# Designing a minibinder against FeoA

The binder covers an exposed β-sheet edge, a nearby loop and adjoining helices on FeoA, a ferrous iron transport protein from Actinomycetes.

Target sequence: MTRNLSDCDPGDACTLRRVLGPRPQARRLLELGLVPGTALRVVARGATGGLLVAAGTARVAVDATVARLLVVDAPAAA

Starting binder: MSEIEKEAEDFAEAMFEELNEGHKLFLEREGPGGHVFGLPNLDKELLKIKDPKERLKKLKEMVRDFLKEAKKAEEEKEKKLNQ

In silico complex, binder last:
Amino acid sequence: MTRNLSDCDPGDACTLRRVLGPRPQARRLLELGLVPGTALRVVARGATGGLLVAAGTARVAVDATVARLLVVDAPAAA
Amino acid sequence: MSEIEKEAEDFAEAMFEELNEGHKLFLEREGPGGHVFGLPNLDKELLKIKDPKERLKKLKEMVRDFLKEAKKAEEEKEKKLNQ
């Protein structure tokens, strides 16, 4: 099920499918290894929409704007 | 405590645990011009602080500043759209 990462719950396992936006805006994320096919896990979700994401050995805190750029496949509810 | 400050504390505590397990830490937000901006060498700078209590305190400060800057940037974008 394709979703925005900001809609995922802590503990969810996800696979990154696409980084939205023009390539220059997303380039930093790609340099961190956040490319399509990367396994992601949401570690924490903040009240202001930020996320703490596990990607391999990296732990990446993103603000709400960056979180909305990350499209993932996530487990269906229930 | 504000939502930003609570979020910063929660994130910092989770990130501190991950740092202690040897993981790399990154803070990434939208910066000027719409580019994703990240603080360089975050984990290296934190590890220079040997006292775990002071290290956690510094991490909380960094996450709080990060989230405040992200909110400020979002508000500036909204002002431009409303002009």

All structures and binding outcomes here come from computation, not measurement. Every swap is in the binder, and each mutant is built on and compared with the baseline, the best design so far.

## Glutamate in place of Phe26, isoleucine in place of Phe66

Against the target, this mutant is predicted to perform on a par with the baseline, which stays. Phe26 rests on target Leu32, Ala58 and Val60, whereas glutamate only grazes the target, and Ile66 loses target Val62. The pose shifts, and a new salt bridge from binder Glu18 to target Arg41 may compensate.

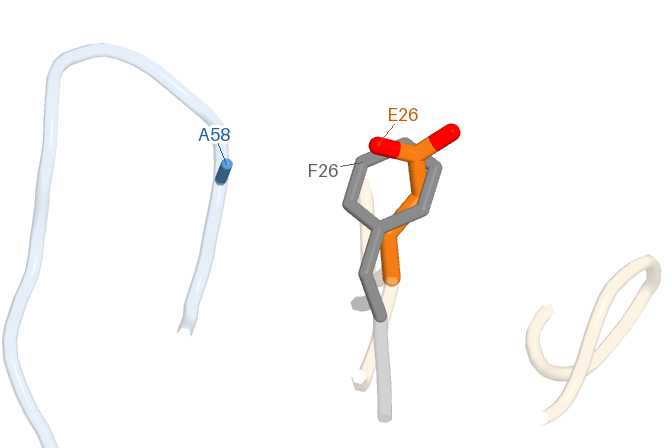
Glutamate in place of Phe26 near target Ala58, with the old binder overlaid on the new pose (old side chain gray, new orange, target residues blue). Throughout, dashed lines are the polar contacts of just the one model drawn; the discussion ignores those that don't recur across predictions.

## Valine in place of Ile4, aspartate in place of Glu7, glutamine in place of Phe11, leucine in place of Val36

This mutant is expected to bind far less strongly and is dropped. It yields no reliable pose. In the baseline's first helix, Glu7 hydrogen-bonds to the backbone of target Ala47, Thr48 and Gly50, while Phe11 covers the neighboring strands. Shortening one and making the other polar could loosen both holds, though neither swap is isolated.

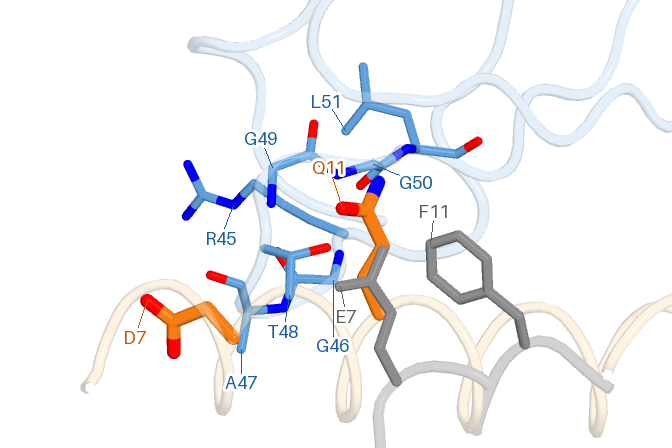
Gln11 and Asp7, overlaid on the earlier pose, beside target Arg45 through Leu51.

## Proline in place of Val36

For this mutant, predicted binding strength grows, making it the baseline. On the second strand, Val36 touches target Gln25, Arg28 and Leu29; proline trades Leu29 for Pro24. Its rigid ring may suit this helical surface, but the contacts alone don't explain the gain.

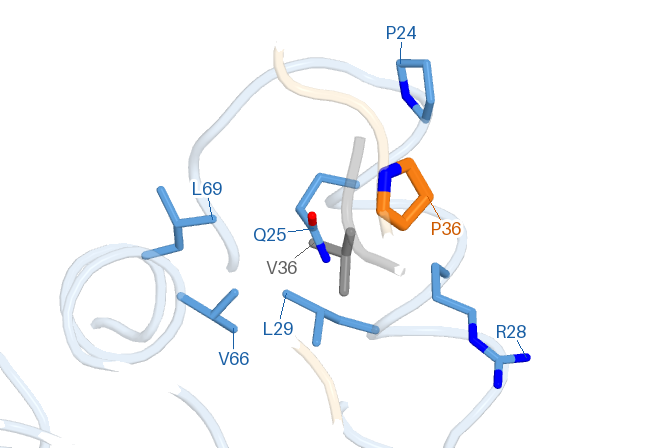
Proline in place of Val36 near target Pro24, Gln25, Arg28 and Leu29.

## Leucine in place of Phe11, isoleucine in place of Glu28, phenylalanine in place of Arg29

With these swaps, the modelled interaction is reinforced, and all three carry forward. On the first strand, Ile28 gives up glutamate's salt bridge to target Arg28 but nestles against Leu32, Leu34 and Val60. Phe29 spreads across target Ala61, Val62 and Asp63, where arginine reaches only Asp63. Leu11 covers less than phenylalanine. Better hydrophobic burial along the strand is a plausible shared explanation.

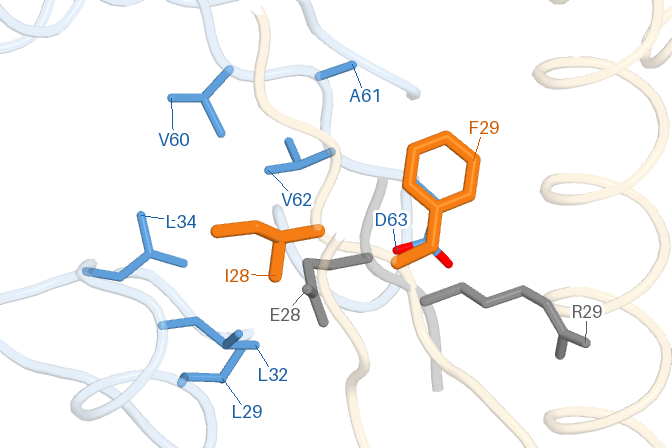
Ile28 and Phe29 near target Leu32, Leu34 and Val60 through Asp63.

## Asparagine in place of Glu30

The mutant's predicted performance matches the baseline's, so it is not kept. Asparagine removes a negative charge near target Asp63 and retains the backbone hydrogen bond to it, but loses glutamate's hydrogen bond to target Thr65. The effects may cancel.

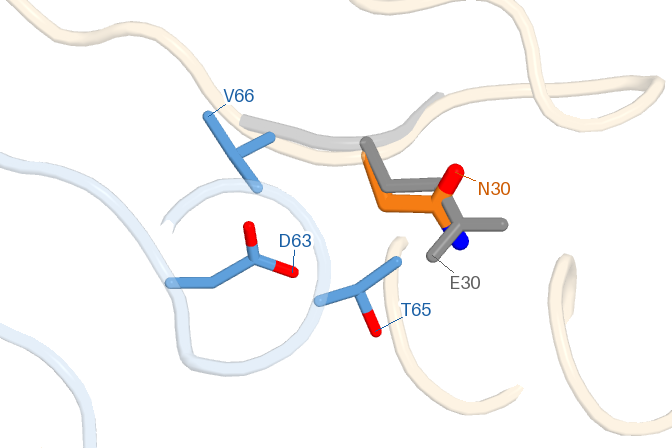
Asparagine in place of Glu30 near target Asp63 and Thr65.

## Leucine in place of Ile28, tyrosine in place of Leu67, asparagine in place of Lys77

This mutant is expected to bind less strongly, so the baseline stands. Leu28 exchanges target Leu34 and Val60 for Leu29 and Val66, suggesting that shape matters alongside hydrophobicity. On the third helix, Tyr67 only brushes target Asp63, which leucine leans on, and Asn77 loses a marginal contact. The losses can't be separated.

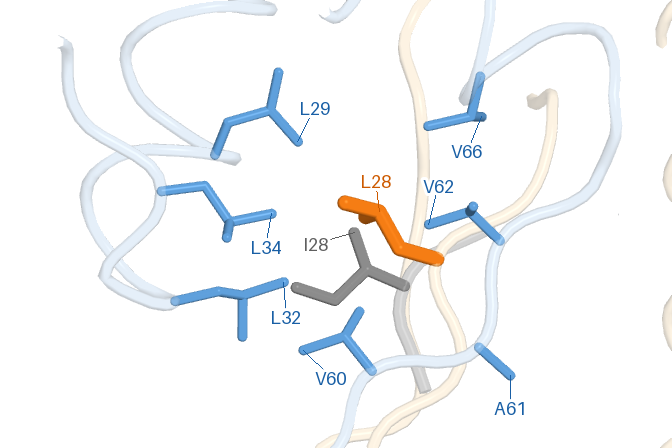
Leucine in place of Ile28 among target Leu29, Leu32, Leu34, Val60 and Val66.

## Threonine in place of Glu3, lysine in place of Leu25, aspartate in place of Leu67

Computed binding strength shrinks sharply, and the mutant is discarded. No dependable pose emerges. In the baseline, Leu25 skims target Arg59 and Leu67 rests on target Asp63, so both replacements could meet like charges. That is only an inference, and disturbed binder folding is also possible.

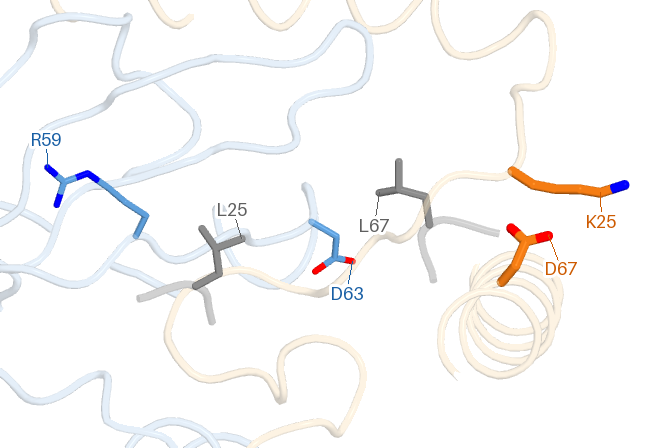
Lys25 and Asp67, overlaid on the earlier pose, near target Arg59 and Asp63.

## Valine in place of Glu30

Due to this swap, the predicted interaction is undermined, and glutamate stays. Valine still touches target Thr65, but the hydrogen bonds to Thr65 and Asp63 both disappear. Since asparagine keeps the backbone bond to Asp63 and holds level, that bond may be the one that matters.

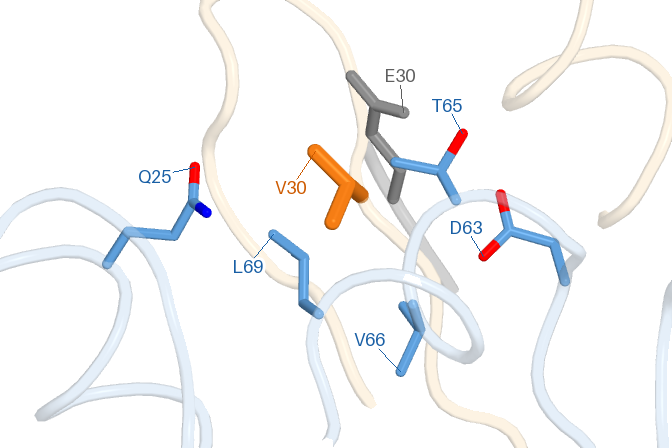
Valine in place of Glu30 near target Asp63, Thr65 and Val66.

## Lysine in place of His23, lysine in place of Phe26, asparagine in place of Glu30, valine in place of Pro40

Against the target, this mutant is predicted to outperform the baseline and replaces it. Lys26 preserves backbone pairing with target Arg59 and Ala61 and still touches Val60. Asn30 again removes a like charge, and Val40 grazes target Leu32. Yet Lys23 loses histidine's hydrogen bonds and puts positive charge near target Arg59, so the contacts leave the improvement largely unexplained.

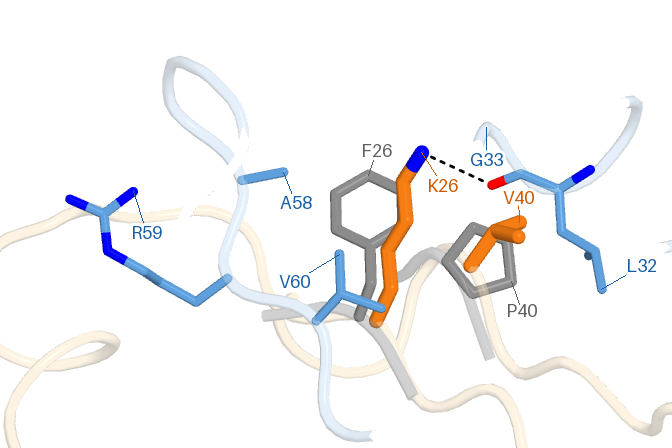
Lys26 and Val40 near target Leu32, Ala58, Arg59 and Val60.

## Lysine in place of Glu13, lysine in place of Glu21, alanine in place of Glu74

This mutant is expected to bind about as strongly, leaving the baseline unchanged. Binder positions 13 and 21 make no lasting target contact with either charge. Ala74 loses a salt bridge to target Arg68, which therefore looks dispensable in this combination.

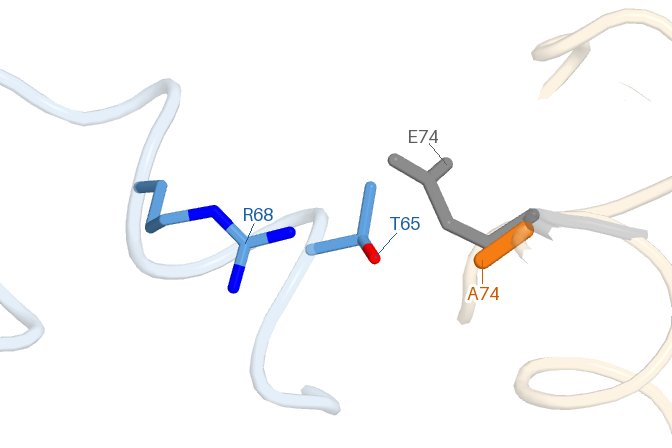
Alanine in place of Glu74 near target Thr65 and Arg68.

## Leucine in place of Ala14, serine in place of Pro36

Here predicted binding strength shrinks greatly, and neither swap is kept. Leu14 presses on target Ala44, Arg45 and Gly46, where alanine makes little contact, while binder Glu7 loses hydrogen bonds to target Ala47 and Thr48. The added bulk may displace the helix. Ser36 gains a backbone hydrogen bond to target Arg28 but loses Gln25, and could also contribute.

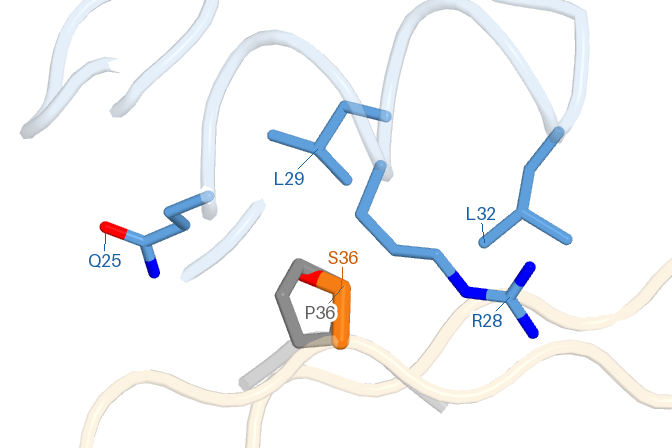
Serine in place of Pro36 near target Gln25, Arg28 and Leu29.

## Threonine in place of Lys26

This swap undermines the modelled interaction, so lysine remains. Threonine makes the same backbone bonds to target Arg59 and Ala61 and the same contact with Val60, so the contacts don't account for the decline.

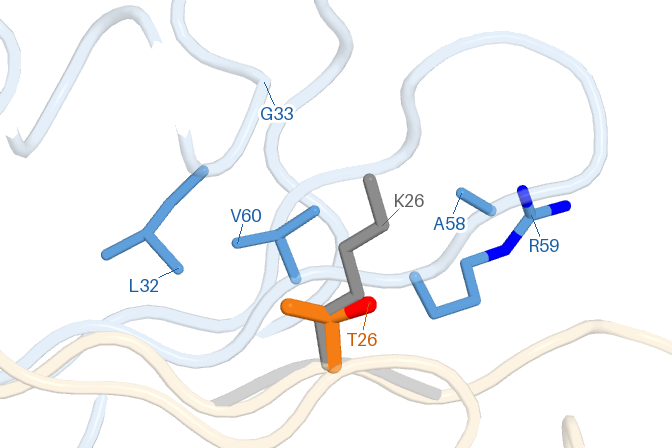
Threonine in place of Lys26 near target Ala58, Arg59 and Val60.

## Asparagine in place of Glu7, valine in place of Leu67, lysine in place of Glu74

The mutant is predicted to perform far worse than the baseline and is set aside. It has no trustworthy pose. Shorter, neutral asparagine may be unable to reproduce Glu7's hydrogen bonds along target Ala47 through Gly50. Lys74 could also repel target Arg68, formerly a salt-bridge partner.

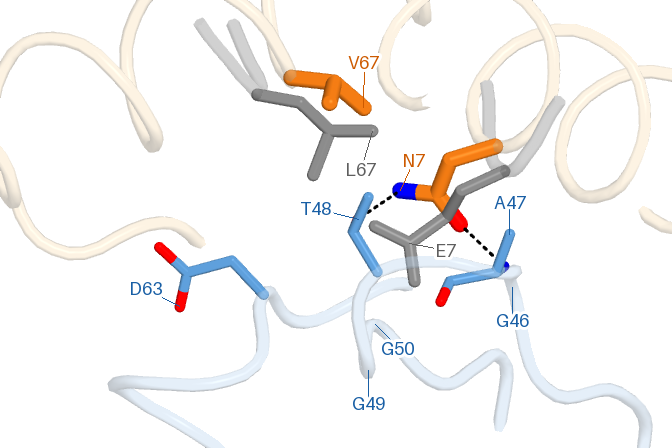
Asn7 and Val67 near target Gly46 through Gly50 and Asp63.

## Arginine in place of Lys24, phenylalanine in place of Lys26

This mutant is expected to bind less strongly and goes no further. Both positions keep their backbone pairing, and contact with target Ala58 passes from position 24 to 26. Binder Phe29, however, loses target Ala61, Val62 and Asp63, hinting that the strand sits less well.

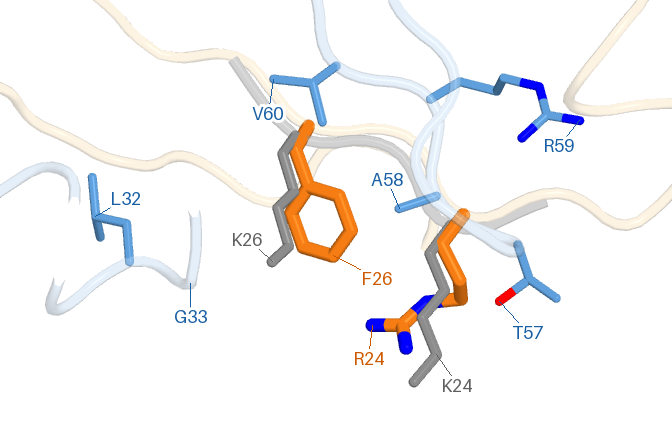
Phe26 and Arg24 near target Thr57 through Val60.

## Isoleucine in place of Pro36, valine in place of Leu67

For this mutant, computed binding strength grows, and it becomes the baseline. Ile36 meets the same target residues as proline, Gln25, Arg28 and Leu29, perhaps filling the space better. Val67 withdraws from target Asp63, while binder Asp10 gains a hydrogen bond to the backbone of target Ala47. Neither swap can take sole credit.

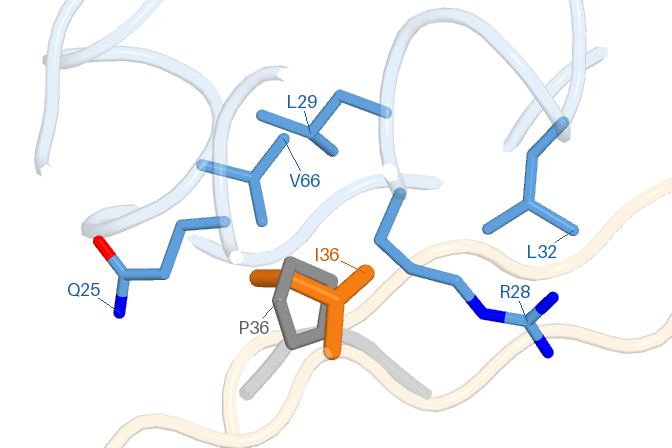
Isoleucine in place of Pro36 near target Gln25, Arg28 and Leu29.

## Methionine in place of Glu7, serine in place of Lys23, arginine in place of Lys24

With these swaps, the predicted interaction is undermined, and the baseline holds. Met7 touches target Gly50 and Asp63 but makes none of glutamate's hydrogen bonds, a plausible cost. Ser23 also loses target Arg59, and Arg24 loses target Ala58.

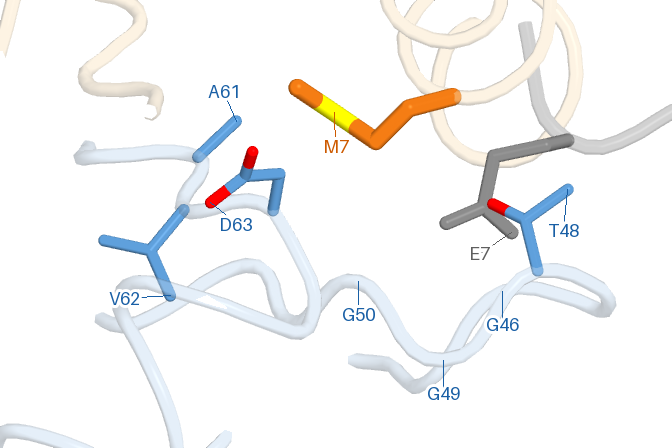
Methionine in place of Glu7 near target Gly46, Thr48, Gly50 and Asp63.

## What FeoA wants from a binder

The best design is the baseline carrying Ile36 and Val67, predicted to bind far better than the start.

Final binder: MSEIEKEAEDLAEAMFEELNEGKKLKLIFNGPGGHIFGLVNLDKELLKIKDPKERLKKLKEMVRDFVKEAKKAEEEKEKKLNQ

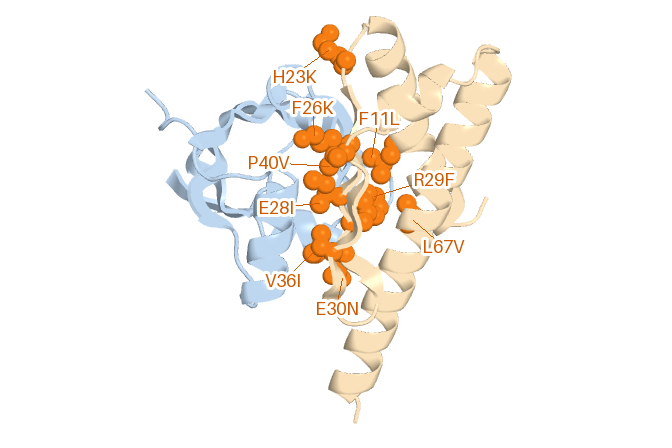
The final complex, with the target pale blue, the binder pale orange and side chains that differ from the start as orange spheres.

The predictions favor a binder strand that extends the target's sheet, with positions 24, 26, 28 and 30 making backbone hydrogen bonds along target Thr57 through Asp63. Along that strand they favor lysine at 26, isoleucine at 28 against target Leu32, Leu34 and Val60, phenylalanine at 29, and asparagine or glutamate at 30. Nonpolar isoleucine or proline at 36 suits the neighboring target helix.

On the binder's first helix, they favor Glu7 hydrogen-bonding to the target loop around Thr48, hydrophobic Leu11 and Met15 on the sheet, and Glu18 paired with target Arg59. Every mutant that replaces Glu7 falls behind, though always with other swaps present.

The clearest things to avoid are valine at binder position 30 and threonine at 26, each tested alone. Combined swaps also argue, less firmly, against bulk at 14, serine at 36, lysine at 25 and aspartate at 67.